A nanobody against an HNH nuclease domain protein

The surface covered by this nanobody was a patch of helices and adjoining loops on an HNH nuclease domain-containing protein from an Acidobacteriota bacterium. It mixed acidic side chains and arginines with alanines and larger nonpolar residues.

Target sequence: MYYHLLRLSRADGKRTAHISNRGLASTFGTSSTTARFHLRHLADKGCIRITQRSLAGHVVEVLLPHEIPGCLQPDSAANLARLHSADFFHDRRLRCAILRRENHACFYCLRELGLESAVFDHAVPVSAGGDHSYRNVVACCFDCNSRKRNRPAIEFLRELYRSSRLSDAELDARLTALQSLQSGQLIPRLDLMRDPRPEKEPIEHSSPMESG

Starting nanobody: QVQLQESGGGLVQAGGSLTLSCAVSGLTLSSYSMGWFRQAPGKEREFVAAILWSTGRTYYTDSVKGRFTISRDNAKNTVFLQMNSLKPEDTAVYYCAATNAWSESTAARARRYAYWGQGTQVTVSS

The two are predicted to dock like this:
Amino acid sequence: MYYHLLRLSRADGKRTAHISNRGLASTFGTSSTTARFHLRHLADKGCIRITQRSLAGHVVEVLLPHEIPGCLQPDSAANLARLHSADFFHDRRLRCAILRRENHACFYCLRELGLESAVFDHAVPVSAGGDHSYRNVVACCFDCNSRKRNRPAIEFLRELYRSSRLSDAELDARLTALQSLQSGQLIPRLDLMRDPRPEKEPIEHSSPMESG
Amino acid sequence: QVQLQESGGGLVQAGGSLTLSCAVSGLTLSSYSMGWFRQAPGKEREFVAAILWSTGRTYYTDSVKGRFTISRDNAKNTVFLQMNSLKPEDTAVYYCAATNAWSESTAARARRYAYWGQGTQVTVSS
Repeated sequence: MYYHLLRLSRADGKRTAHISNRGLASTFGTSSTTARFHLRHLADKGCIRITQRSLAGHVVEVLLPHEIPGCLQPDSAANLARLHSADFFHDRRLRCAILRRENHACFYCLRELGLESAVFDHAVPVSAGGDHSYRNVVACCFDCNSRKRNRPAIEFLRELYRSSRLSDAELDARLTALQSLQSGQLIPRLDLMRDPRPEKEPIEHSSPMESG
Repeated sequence: QVQLQESGGGLVQAGGSLTLSCAVSGLTLSSYSMGWFRQAPGKEREFVAAILWSTGRTYYTDSVKGRFTISRDNAKNTVFLQMNSLKPEDTAVYYCAATNAWSESTAARARRYAYWGQGTQVTVSS
């Protein structure tokens, strides 16, 4: 929500945005009550100032990350802003961050991926208005990419379940992951320090047909 | 920044009980599976238990079934391991781990877990 408000406030060279709880709810796919709660939360944190309230909408002043009182993570906010607009489909380094986010597993069928065996897919096809952001780009295996083609990700996941490629628990987990992806909750792993523990097992396995 | 922090380890007599906790920050756990692994000195890390956050479905290694219980608190973003009827062979460093690449056939594979805690020592005296 904050970065959306920041973008709106700067579109006309201003520091304010005119918004409504209904408009925010529509934008983020939530209830007007939930949108009002999140807007209040941003105001309580000092990220915004609500300068007018009406039934028609609100006027909010949006502070820059470095202007927010008590903000201890301005680099984190700036990093998120760069991630939001970045092209994760055409840039090789950014695609590697998607593969790391997926923990080297196919987003759809959960088979293990090597860097050379991974392909990248739009969860919402470009033909249906899908973008190249980390909220829409996933790593997958060639078989899933070929079979999904231009279908919506949710429809393809249900097909994997119907064909016994996913269990009911795996389907639930993948549908939840898809929702988290689209809401921006699955952050790409750009700057990973290798965890000194635990030591990873060597990869000796062939591509598992039945591990699904 | 993602952090997994274990607590609740210590020294306990055989037959005793202990509860481990793992507090998670920097993740929205709804699309994750949480796991407990353990490593005794000179041994390989082994799977103990896992919980699928969205459904609460649980998985255990055979040696702990009926003695250990994994659970979660959604409000606290915390996973627990209740360990009952502890044995000297349960002595290990216990690690909390998280994955968004969970599958039923790979739930026990440490390399499937992307995030790891620093570990907490559990020592069971005879």

All structures and binding effects here were model predictions, and experiments might show otherwise. Residues were numbered sequentially along each chain, without an antibody scheme. The starting nanobody engaged the target mainly through its third binding loop, CDR3, helped by CDR1 and CDR2. Each mutant was built on and compared with the reference, the best design up to that point, and only improvements were carried forward.

The W102R mutant was predicted to be a severely impaired binder. In CDR3, W102 had rested against target A169 and E170, whereas arginine left no reliable placement for the nanobody. A flexible, charged chain probably could not replace the broad aromatic ring.

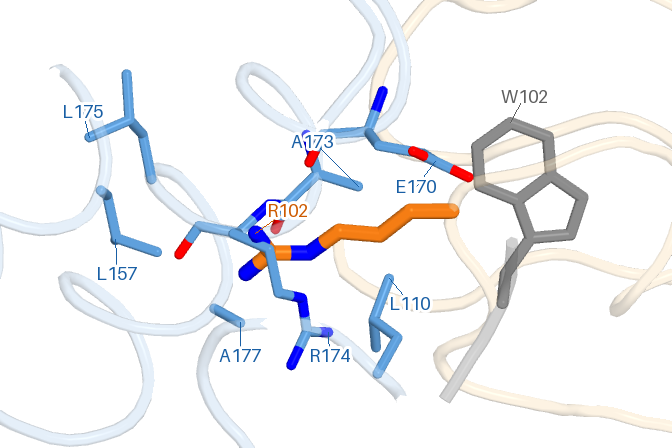
W102R, overlaid on the reference pose near target E170, A173 and R174, with the old side chain gray, the new one orange and target residues blue. Only one of the repeated predictions is pictured each time, with dashes for its possible hydrogen bonds; a bond that most other predictions lack is treated as absent in the text.

In the E104D mutant, predicted recognition of the target was poorer than in the reference. This CDR3 residue kept its hydrogen bond to target S167 and its backbone bond to E170, but its charge now lay near E170 instead of D168. The nanobody shifted, and its S54 bonded to target D172. The shorter acid may have met more repulsion than that bond could offset.

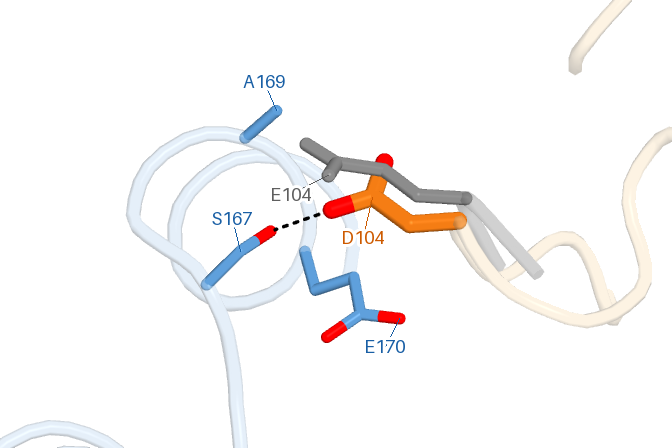
E104D beside target S167, A169 and E170.

As for E104R, the nanobody was expected to bind far worse. The backbone bond to target E170 survived, but the S167 bond did not, and in the shifted pose binder S31 and Y115 lost their packing against target A177 and R189, respectively. A positive charge among target acids apparently could not repay these losses.

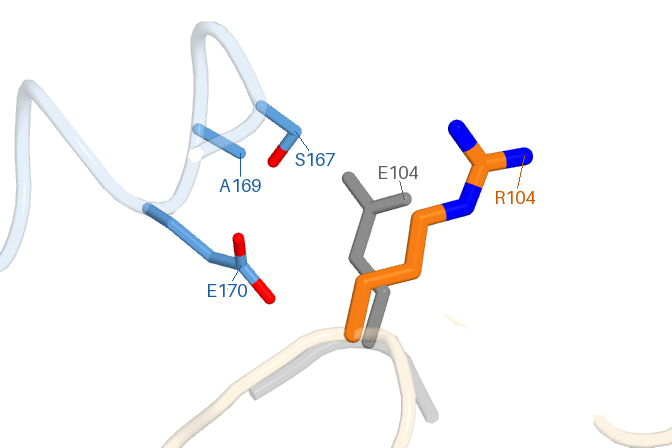
E104R with target S167, A169 and E170.

For S30H with S105F, the computed verdict was greatly impaired binding. In CDR1, histidine turned a faint contact with target T176 into packing, while the CDR3 phenylalanine only grazed target E170. The nanobody moved and its Y115 left target R189, a possible cost that could not be assigned to either mutation.

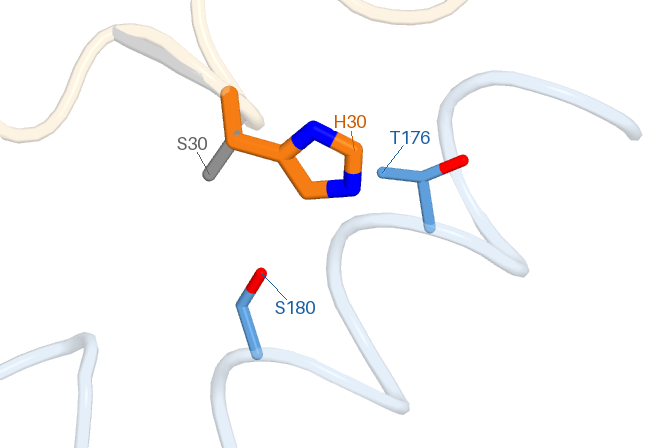
S30H near target T176 and S180, with the reference overlaid on the mutant pose.

In the mutant combining S30G and R57K, predicted recognition improved. Position 30 remained marginal, and in CDR2 the lysine gave up arginine's salt bridge to target D168 and most of its contact with A169. The pose shifted, but the contacts did not explain the gain. Both mutations entered the reference.

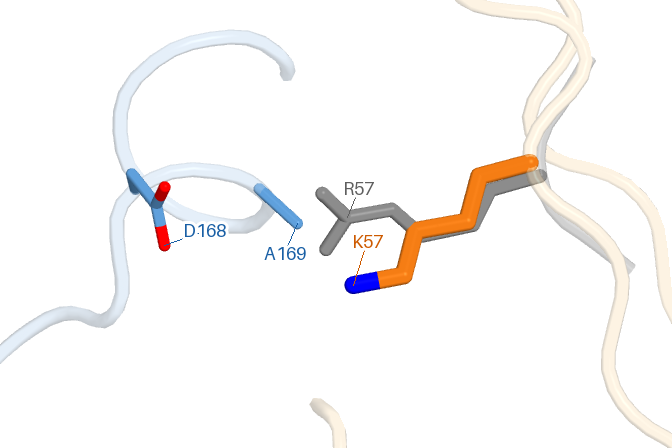
R57K beside target D168 and A169.

With R111Y, the nanobody was expected to bind about as well as before. In CDR3, R111 had made a backbone hydrogen bond to target N103 and a salt bridge to E112. Tyrosine merely brushed both, suggesting that these bonds were dispensable. The reference kept arginine.

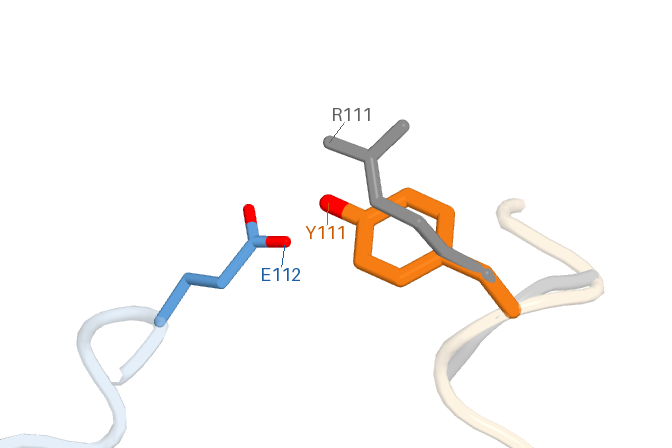
R111Y next to target E112.

The prediction for E104Y was a badly impaired binder. Glutamate had bonded to target S167 and nestled against E170, but tyrosine gave no dependable pose. The ring was probably a poor fit for this polar site.

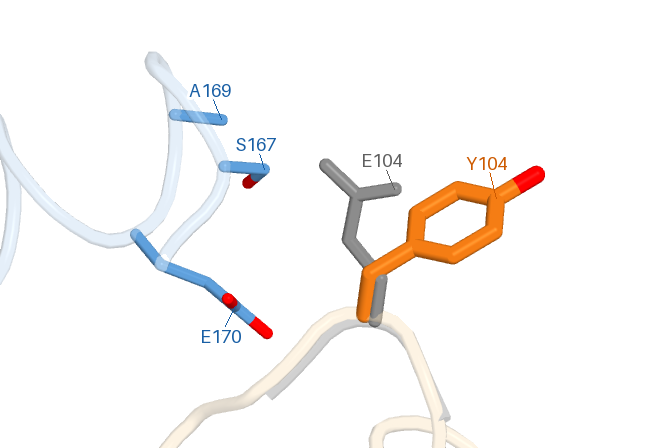
E104Y, overlaid on the reference pose near target S167, A169 and E170.

In the mutant carrying Y32F and Y113H, modelled recognition was much poorer. Y32 in CDR1 had only skimmed target L186, and Y113 in CDR3 target N103, yet the mutant could not be placed reliably. One or both tyrosines may have supported the shape of the loops.

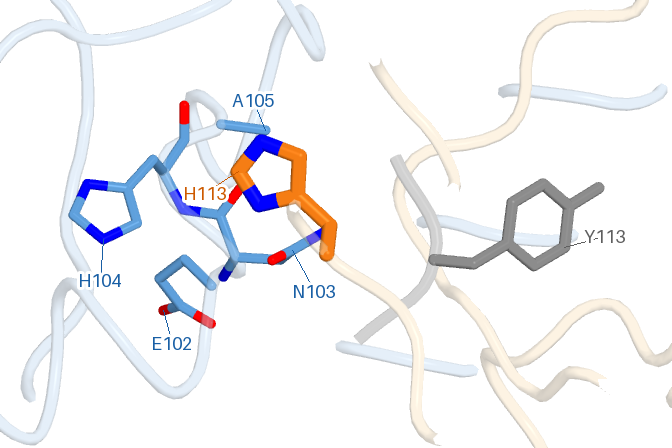
Y113H, overlaid on the reference pose near target E102, N103, H104 and A105.

As for T55R, predicted binding ended up about the same. Threonine in CDR2 had hardly reached target D172, whereas arginine lay against it and formed salt bridges to both D168 and D172. The cost of taking charged groups out of water may have cancelled their attraction, and the mutation was not retained.

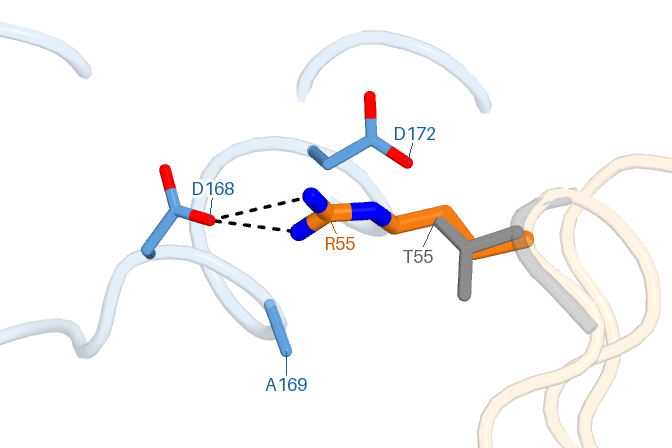
T55R with target D168, A169 and D172.

Y32D was computed to impair binding severely. The ring's light touch on target L186 gave way to an uncertain pose. So small a contact hardly explained the loss, which again suggested a structural role for this tyrosine.

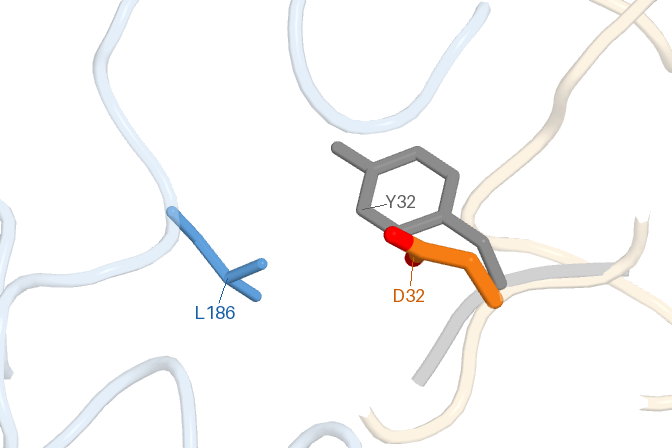
Y32D, overlaid on the reference pose beside target L186.

In the Y115T mutant, predicted recognition fell below that of the reference. The CDR3 tyrosine had leaned on target R189, as aromatic rings often do with arginine. Threonine, presumably too short, made no lasting contact, and new packing of binder T55 against target D172 did not compensate.

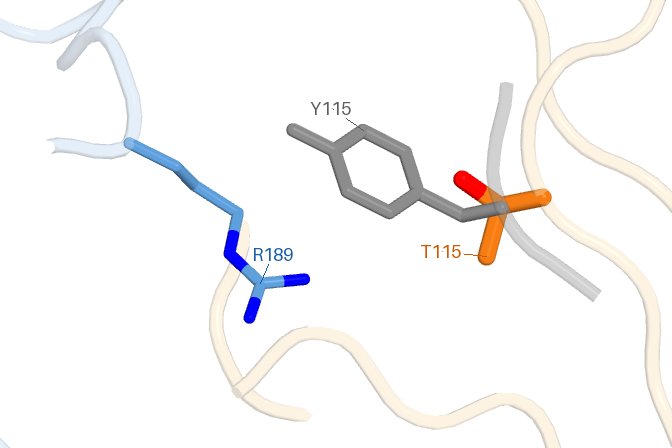
Y115T beside target R189.

With A114Y, the nanobody was expected to bind far worse. The CDR3 alanine had sat against target N103. Tyrosine reached R189 as well, and binder S103 gained contact with target E170, but the pose changed. The added bulk may have pushed the loop out of a better arrangement.

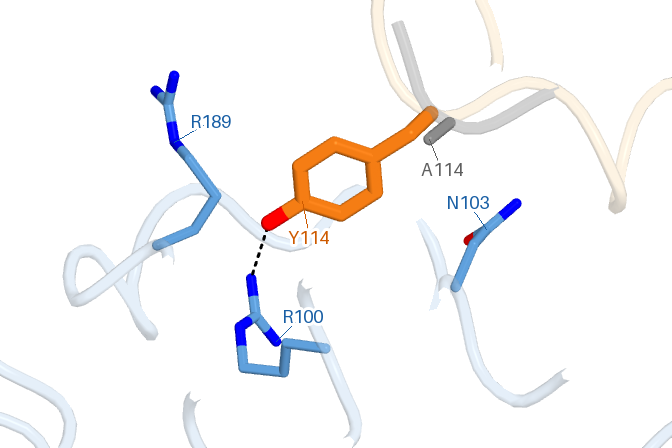
A114Y among target R100, N103 and R189.

For A101M, the computed verdict was an improved binder. Alanine in CDR3 had only grazed target E102, N103, A105 and L110. In an adjusted pose, methionine packed against E102, A105 and F107, its flexible nonpolar chain probably filling space that alanine had left empty. A101M joined the reference.

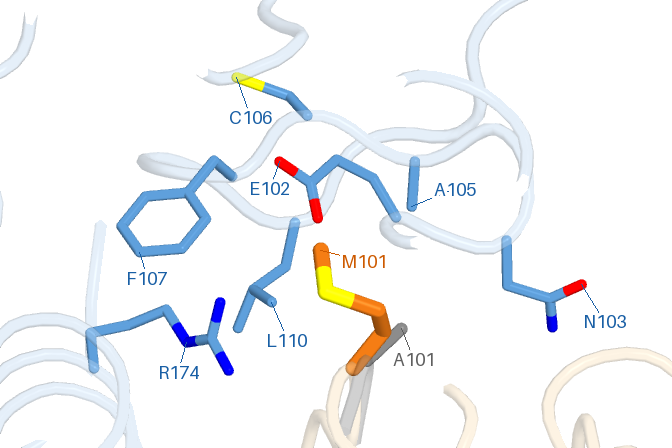
A101M among target E102, A105, F107 and L110.

In the mutant pairing L52Y with E104D, predicted recognition was poorer. Position 52 in CDR2 exchanged a slight contact with target A169 for packing against A173. As the pose shifted, binder W102 also met A173 and binder S54 bonded to target D172. Aspartate again put its charge near target E170, and since it had been harmful alone, the tyrosine's own effect remained unclear.

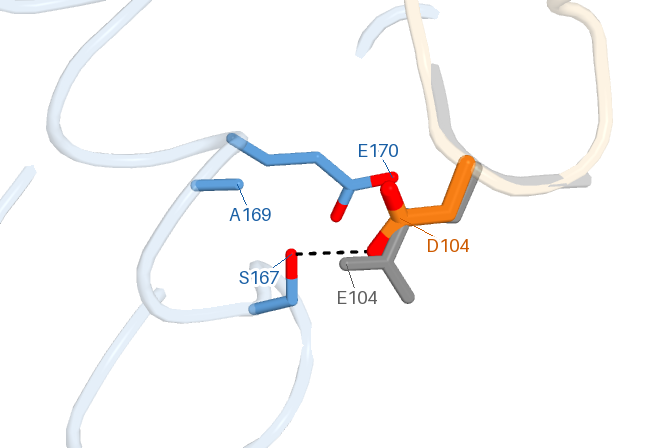
E104D near target S167, A169 and E170.

As for L52Q with S54Y, modelled binding ended up far worse. The original CDR2 residues had made only glancing contacts with target A169 and T176, respectively, but the mutant had no trustworthy pose. Those contacts did not reveal which mutation was responsible.

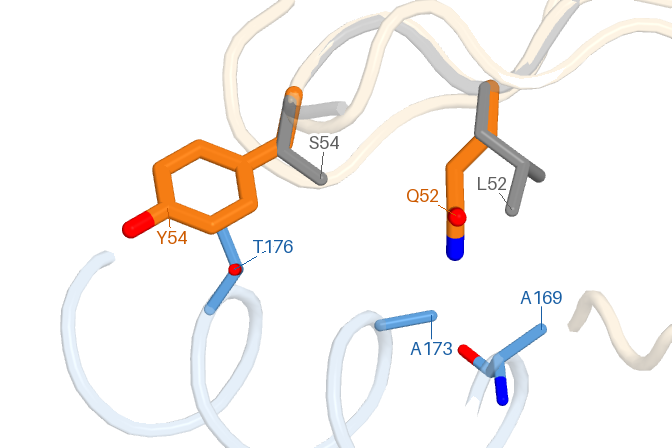
S54Y and L52Q, overlaid on the reference pose near target A169, A173 and T176.

M101V with E104D was predicted to give an impaired binder. In a shifted pose, valine kept methionine's packing against target E102 and A105 but lost F107, while aspartate's charge once more lay near target E170. The shorter valine may have contributed, although E104D alone could have accounted for the decline.

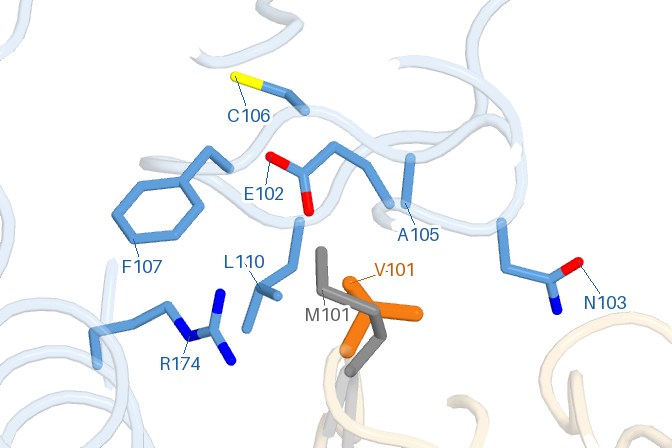
M101V among target E102, A105, F107 and L110.

In the mutant with R111K and R112Y, computed recognition was weaker than in the reference. Lysine preserved the bonds to target N103 and E112. Tyrosine kept its backbone bond to N103 but traded arginine's hydrogen bond to the backbone of target L110 for one to E112. The pose shifted, and binder S54 bonded to target D172. Losing the L110 bond was a plausible cause, though neither mutation was tested alone.

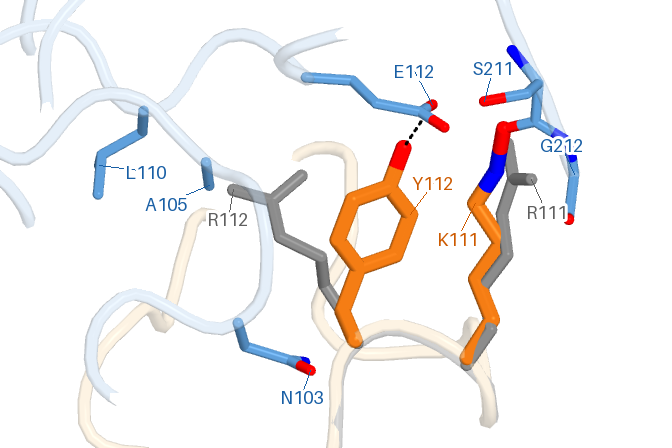
R111K and R112Y near target N103, L110 and E112.

With S31A, the nanobody was expected to bind about as well as before. Despite a shift in pose, alanine in CDR1 sat against target T176 and A177 as serine had, so the hydroxyl seemed unnecessary. The reference kept serine.

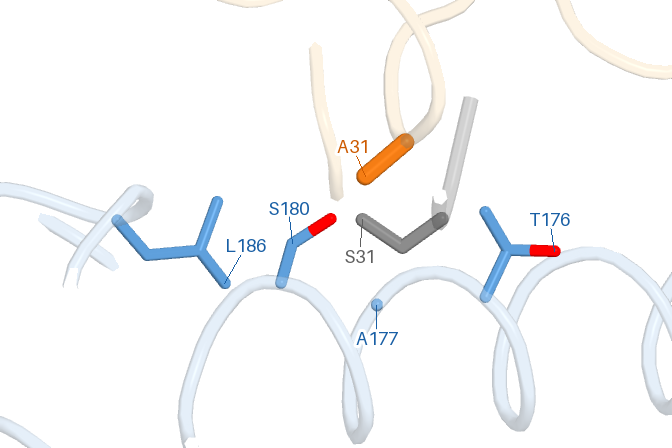
S31A beside target T176, A177, S180 and L186.

The best design overall carried S30G, R57K and A101M. It was predicted to bind far better than the starting nanobody, with a confidently modelled interface.

Final nanobody: QVQLQESGGGLVQAGGSLTLSCAVSGLTLGSYSMGWFRQAPGKEREFVAAILWSTGKTYYTDSVKGRFTISRDNAKNTVFLQMNSLKPEDTAVYYCAATNMWSESTAARARRYAYWGQGTQVTVSS

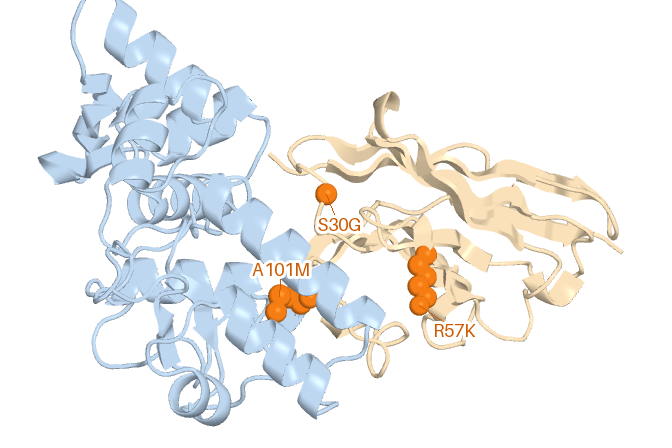
The final complex, with the target pale blue, the nanobody pale orange and side chains differing from the start as orange spheres.

For this target, the predictions favored an interface carried by CDR3. They preferred a long nonpolar side chain at binder position 101, reaching target F107, and tryptophan at 102, against target A169 and E170. Glutamate at binder 104, bonded to target S167, outperformed a shorter acid, a base and an aromatic ring. Binder 114 was better small, and 115 was better as a tyrosine against target R189. Keeping binder Y32 was also favored, as, less certainly, was keeping R112 with its bond to the backbone of target L110.

Binder positions 31, 55 and 111 tolerated the single mutations tried, while G30 and K57 were supported only as a pair. The predictions argued against arginine at binder 102 or 104, aspartate at 32 or 104, and bulk at 114. They gave no reward for extra salt bridges to target D168 and D172, and instead favored closer nonpolar packing that preserved the main CDR3 contacts.